Tuning a helical minibinder against a DUF2384 protein

The starting design is a 63-residue minibinder that lays its first helix across a patch of helices and loops on a DUF2384 domain-containing protein from a Gemmatimonadota bacterium.

Target sequence: MTIATTAPLGETAQILGVRYRLHNGFDLIEMSNRGIARSELIKLAEYLAISPGQLIRLLPISERTVQRHGDAKPFSRAVSEQVIQIASVAARGVAVFEDRDHFLYWLKQPCVALGNKVPLELLNSRFGADIVLNELGRIEHGVFA

Starting binder: DLARRERKLRIEIYIVINRIDLAAQRHHHGGHHSDEELRRLLEKLRILLEEFIEVREEMRRAA

In silico complex, binder last:
């Protein structure tokens, strides 16, 4: 099971503010190849209720590079994949919690089940995203320990 | 419906338990605010568990 196959694709598109529809994981690959622009990055930060700077720290790009990046110019594939991955985790998390504010609260607090790690901070890597998705699955299915 | 309400209660209980555990960790060095937070969270957990039990019982009767 991959992040792409468990994510609510429609909600992922909504979070990023893209106008086209996502039907499957191949569309996520296409979106990452086409690239995410500044507007999608800003929409994700707004959705997560964090600053763009906080979001950028989760990405393989410096704040200075983002500041000098053209507004319509797509980010690299690596940056774009990470943005899409975070949006997909957020879409999944809101679907599990059925409450955006509860999910965001959980996302930003230390999680004892994760060794007091803050779930948001784990989203700086694919491995961390998988850990967060696994915990979301445990929450959804009622496994507490 | 009942199944949705049961699931929402399970998630709220999960959230409250995490908050209790974090507050208990802070209580090791905490002052009176930590004690008040723990008491409030434990009361919230009690209420949620009572509601959860009621929903579970209602689901059994509906089955």
């Amino acid at each position: 099971m991959t992040i792409a196959t468990t994510a609510p694709l429609g909600e992922t598109a909504q979070i990023l503010g893209v106008r086209y529809r996502l039907h499957n994981g191949f569309d996520l690959i296409e979106m990452s190849n086409r690239g995410i622009a500044r507007s999608e990055l800003i929409k994700l930060a707004e959705y997560l209720a964090i600053s763009p700077g906080q979001l950028i720290r989760l990405l393989p790009i410096s704040e200075r590079t983002v500041q000098r990046h053209g507004d319509a110019k797509p980010f690299s594939r690596a940056v774009s994949e990470q943005v899409i991955q975070i949006a997909s985790v957020a879409a999944r998390g809101v679907a599990v919690f059925e409450d955006r504010d509860h999910f965001l609260y959980w996302l930003k607090q230390p999680c004892v089940a994760l060794g007091n790690k803050v779930p948001l901070e784990l989203l700086n890597s694919r491995f961390g995203a998988d850990i967060v998705l696994n915990e979301l699955g445990r929450i959804e299915h009622g496994v507490f320990a | 419906d009942l199944a949705r309400r049961e699931r929402k209660l399970r998630i709220e209980i999960y959230i409250v338990i995490n908050r209790i555990d974090l507050a208990a960790q802070r209580h090791h060095h905490g002052g009176h605010h930590s004690d008040e937070e723990l008491r409030r969270l434990l009361e919230k957990l009690r209420i949620l568990l009572e509601e959860f039990i009621e929903v579970r019982e209602e689901m059994r009767r509906a089955a």

At one end of the interface, binder Arg7 pairs with target Glu98. In the middle, binder Ile11, Tyr14 and Ile15 cover target Phe97, His102, Trp106 and Ile139. Farther along, binder Asn18, Asp21, Leu22 and Gln25 meet the target loop running from Pro110 to Asn116.

Nothing here is measured: the structures are predicted, and each effect comes from comparing how the modelled interfaces score. Every step mutates the best design so far, the incumbent, and is judged against it.

Q: Binder Arg7 forms a salt bridge with target Glu98. What does R7E do?

A: The variant is expected to be a much weaker binder, and the model cannot place it reliably. Reversing the charge puts two carboxylates near each other, so repulsion is the likely cause.

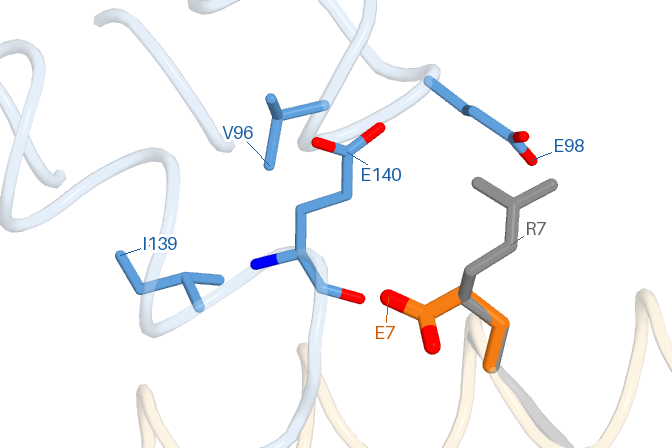
R7E is laid onto the earlier design's pose near target Val96 and Glu98, with the old side chain gray, the new one orange and target residues blue. These views use one predicted model apiece and draw its polar contacts as dashes; the text follows the consensus of the predictions, so the two can differ.

Q: Binder Arg10 rests against target Phe144. How does R10W fare?

A: Computed binding hardly moves. Trp10 hydrogen-bonds to the backbone of target Ile139 and lies against Gly142 and Val143, apparently trading one set of contacts for another of similar worth.

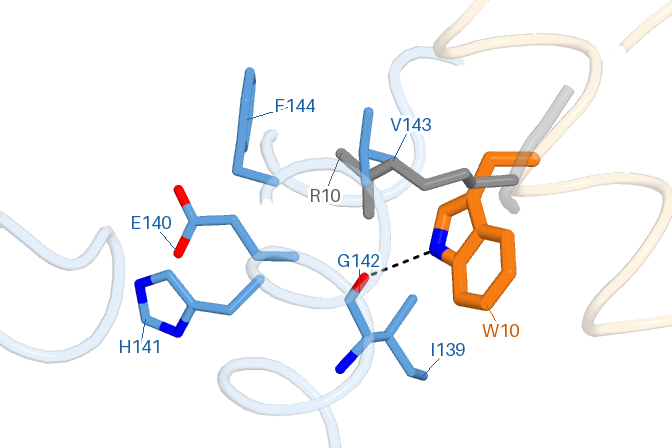
R10W is shown beside target residues Ile139 through Phe144.

Q: And R10L, which puts a branched hydrocarbon in place of that same arginine?

A: The calculation has no real preference. Leu10 still touches target Phe144, suggesting that this contact needs no positive charge. Arg10 stays.

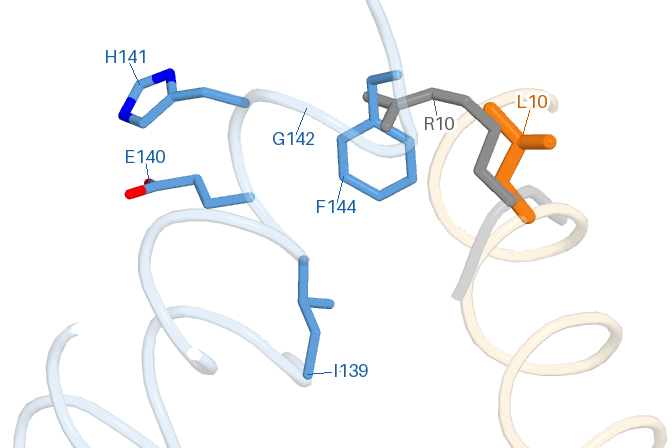
R10L is shown near target Ile139 and Phe144.

Q: Binder Tyr14 hydrogen-bonds to target Trp106 and Glu135 and presses against Trp106 and Ile139. What happens when Y14F is combined with R10K, beside target Phe144?

A: The pair is predicted to impair binding severely, and no trustworthy pose emerges. Phenylalanine lacks the hydroxyl that makes those hydrogen bonds, so Y14F is the natural suspect, although two things change at once.

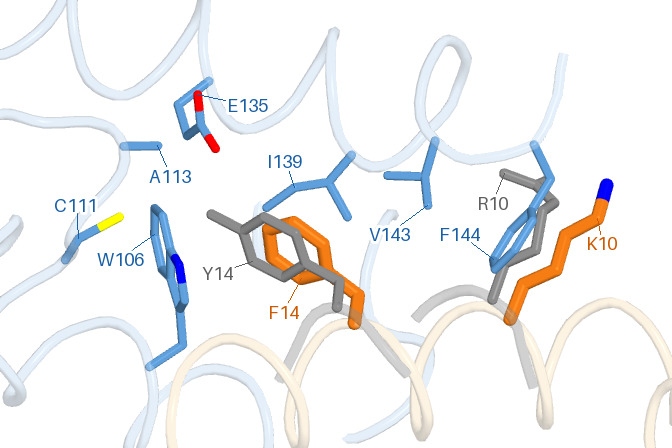
Y14F and R10K are shown with target Trp106, Glu135, Ile139 and Phe144.

Q: Binder Asp21 lies against target Val112. What about D21M together with R10K, at the Phe144 contact?

A: This combination is favored by the calculation, and both mutations enter the incumbent. Lys10 keeps the contact with Phe144, and Met21 keeps the one with Val112. Methionine plausibly suits a nonpolar valine better than a carboxylate does, but neither mutation is tested alone. Finding lysine acceptable here also strengthens the case against Y14F in the previous step.

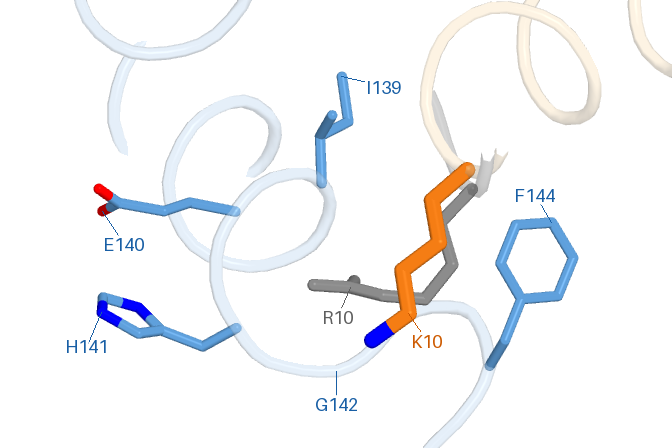
R10K is shown near target Ile139 and Phe144.

Q: In the incumbent, binder Ile15 touches target Phe97, His102 and Tyr105, while Asn18 hydrogen-bonds to the backbone of target Pro110 and Val112. What comes of I15F with N18E?

A: Computed binding goes down sharply, and the binder's placement becomes uncertain. The phenyl ring may crowd its aromatic neighbors, or glutamate may fit the loop poorly, since it is longer than asparagine and cannot donate a hydrogen bond when charged. This step cannot separate the two.

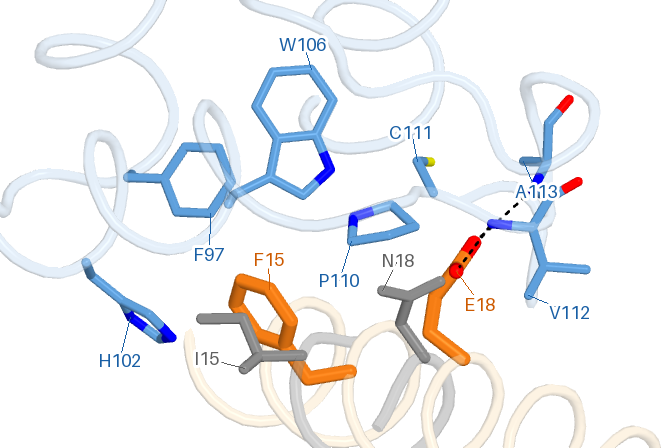
I15F and N18E are shown with target Phe97, His102, Pro110 and Val112.

Q: Binder Arg4 only grazes target Glu98. Does R4K matter?

A: By the score, the two designs are about level. Lys4 keeps the charge and the same faint contact, so this position seems peripheral, and the incumbent stands.

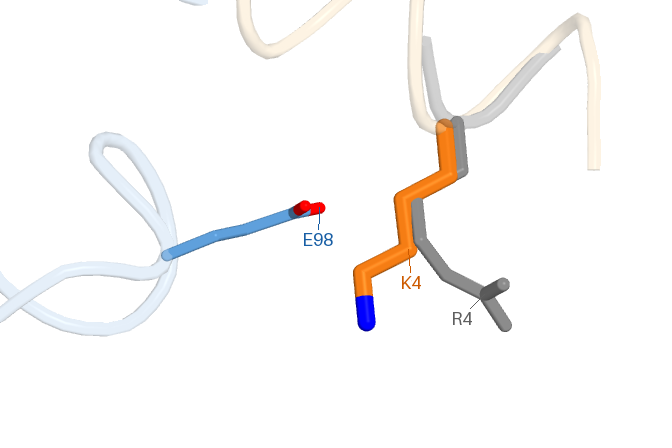
R4K is shown with target Glu98.

Q: Binder Ile13 sits against target Phe144. What is the effect of I13Y?

A: The variant is inferior by the score. Tyr13 still meets Phe144, so the contacts do not explain the drop. Perhaps the compact isoleucine fits that ring more comfortably.

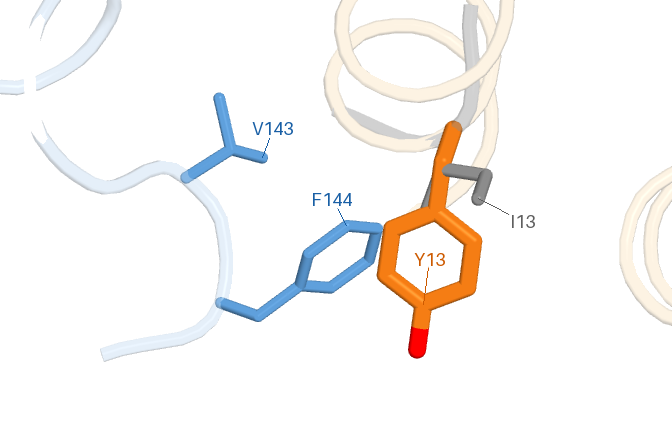
I13Y is shown beside target Val143 and Phe144.

Q: What does I15T do where binder Ile15 meets target Phe97, His102 and Tyr105?

A: Predicted binding is essentially unchanged. Thr15 gives up Phe97, stays against His102 and Tyr105, and adds a hydrogen bond to His102. That polar contact may offset the lost nonpolar surface, but it earns no place in the incumbent.

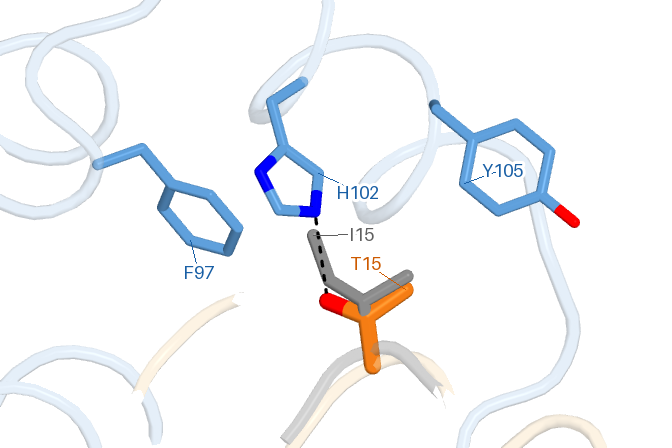
I15T is shown with target Phe97, His102 and Tyr105.

Q: Binder Leu22 nestles against target Pro110 and Val112. How does L22W compare?

A: It is strongly disfavored by the calculation. Trp22 touches Pro110 and Asn116 but loses Val112, and a new hydrogen bond from binder Arg19 to target Tyr105 does not compensate. The indole is probably too bulky to sit where leucine does.

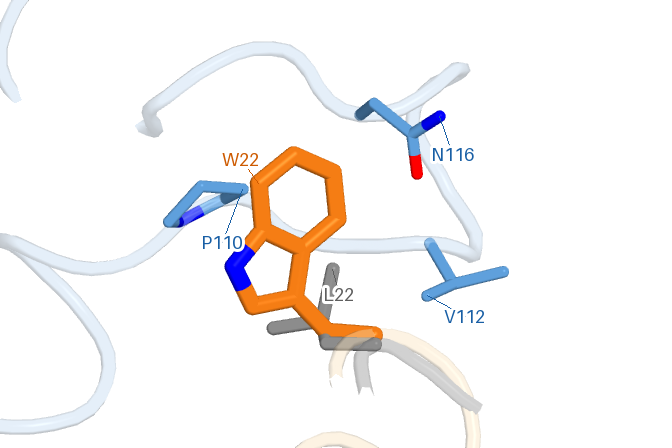
L22W is shown with target Pro110, Val112 and Asn116.

Q: I15V trims one carbon from the binder isoleucine facing target Phe97, His102 and Tyr105. What follows?

A: The variant is expected to bind about as well as the incumbent, which is retained. Val15 keeps His102 and Tyr105 and loses Phe97. Elsewhere, binder Arg19 gains a hydrogen bond to Tyr105 and binder Lys10 leaves target Phe144. Since valine and threonine both pass, reaching Phe97 from this position appears optional.

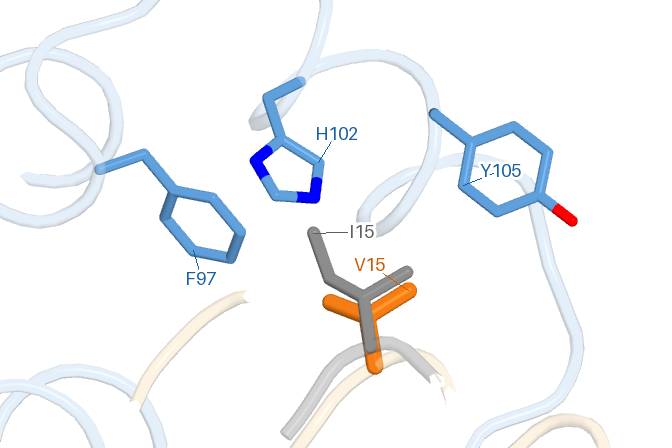
I15V is shown with target Phe97, His102 and Tyr105.

Q: What if L22M replaces the binder leucine on target Pro110 and Val112 with an unbranched chain?

A: Computed binding goes down, though less than with tryptophan. Met22 keeps both contacts and adds target Asn116, so touching more residues is not enough. Both replacements reach farther than leucine, whose short, branched shape may simply match this loop better.

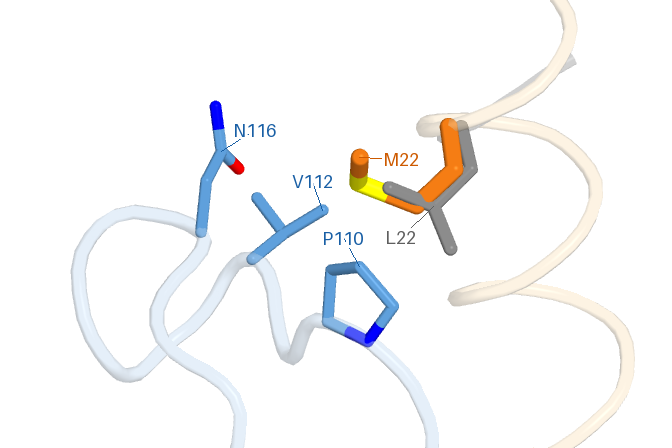
L22M is shown with target Pro110, Val112 and Asn116.

Q: How does R7H play out at the salt bridge between binder Arg7 and target Glu98?

A: It is predicted to improve binding, and His7 joins the incumbent. The ring lies against Glu98 and hydrogen-bonds to the backbone of target Val96. The salt bridge is therefore dispensable in the model. A backbone bond from a less flexible side chain may be worth more, and histidine avoids the like-charge repulsion suspected for glutamate.

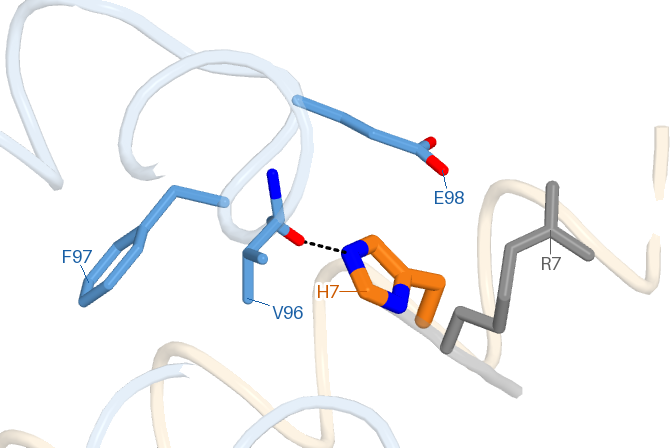
R7H is shown with target Val96, Phe97 and Glu98.

Q: Binder Glu12 touches target His102, and Asn18 bonds to the backbone of target Pro110 and Val112. What do E12L and N18E do together?

A: The result is far inferior by the score. Leu12 still touches His102. Glu18 lies against target Cys111 and Val112 and bonds to the backbone of Val112 and Ala113, losing the bond to Pro110. Proline's backbone offers only an acceptor, which asparagine's amide can serve and a carboxylate cannot. N18E now appears in two heavy losses, making it the likelier cause, though it is never isolated.

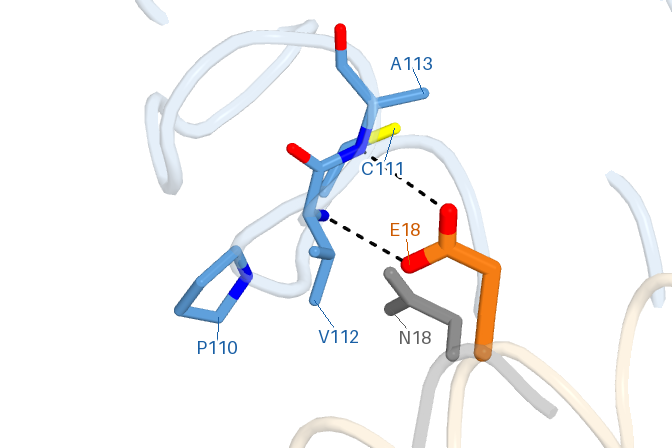
N18E is shown beside target Pro110, Cys111, Val112 and Ala113.

Q: Binder Arg19 leans on target Tyr105. What does reversing its charge with R19E do?

A: The variant is expected to be a stronger binder and becomes the incumbent. Glu19 stays against Tyr105 and hydrogen-bonds to it, a natural pairing of carboxylate and phenolic hydroxyl. Arginine also makes a bond there in earlier variants that bring no gain, so the advantage may lie in glutamate's geometry or charge.

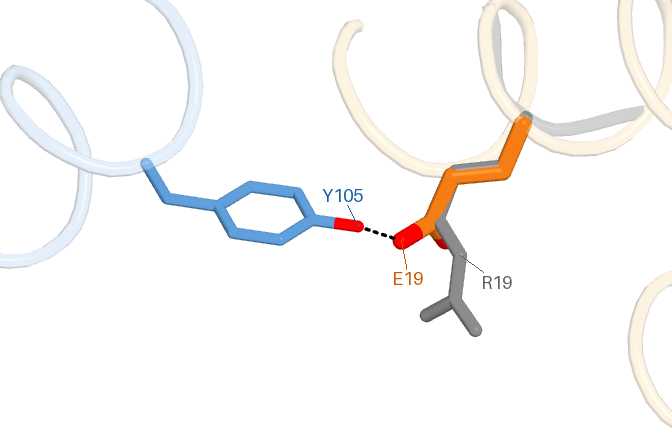
R19E is shown with target Tyr105.

Q: Binder Val55, on the second helix, has no lasting contact with the target. What about V55T?

A: The calculation rates it about the same, and Val55 stays. Thr55 is similar in shape and also makes no steady contact, which probably explains the tie. Binder Lys8 loses its contact with target His102 at no evident cost.

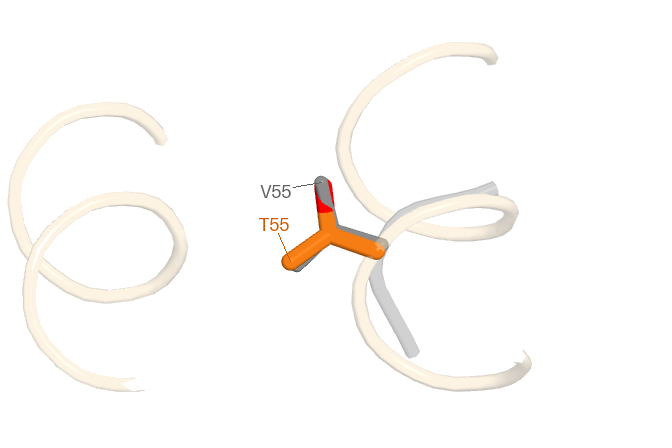
V55T is shown with no target residue close enough to draw.

The best design overall carries R7H, R10K, R19E and D21M. It is predicted to bind far better than the start, and its modelled interface is confident.

Final binder: DLARREHKLKIEIYIVINEIMLAAQRHHHGGHHSDEELRRLLEKLRILLEEFIEVREEMRRAA

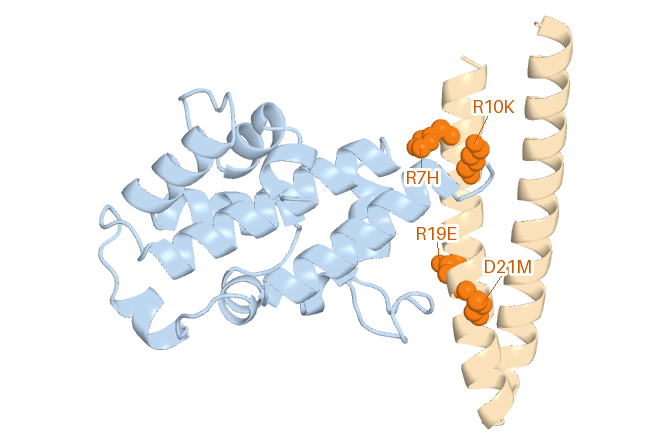
The final complex is shown with the target pale blue, the binder pale orange and the side chains that differ from the start as orange spheres.

The predictions favor a helix that combines well-placed hydrogen bonds with modestly sized nonpolar side chains. At its center, they point to keeping binder Tyr14 for target Trp106 and Glu135, and Asn18 for the backbone of Pro110 and Val112, although the evidence for both comes from paired mutations. They prefer histidine at binder position 7, beside target Val96 and Glu98, and glutamate at 19, facing Tyr105. Leucine at 22 suits target Pro110 and Val112, methionine at 21 is favored in company with Lys10, and isoleucine at 13 suits Phe144. Binder Ile11 on target Phe97 and Gln25 on Asn116 persist but go untested.

Position 15 accepts isoleucine, valine or threonine, all small and beta-branched, while position 10 tolerates varied side chains. The calculations disfavor glutamate at 7, tyrosine at 13, longer or bulkier residues at 22, and the combinations that remove Tyr14's hydroxyl or Asn18's amide.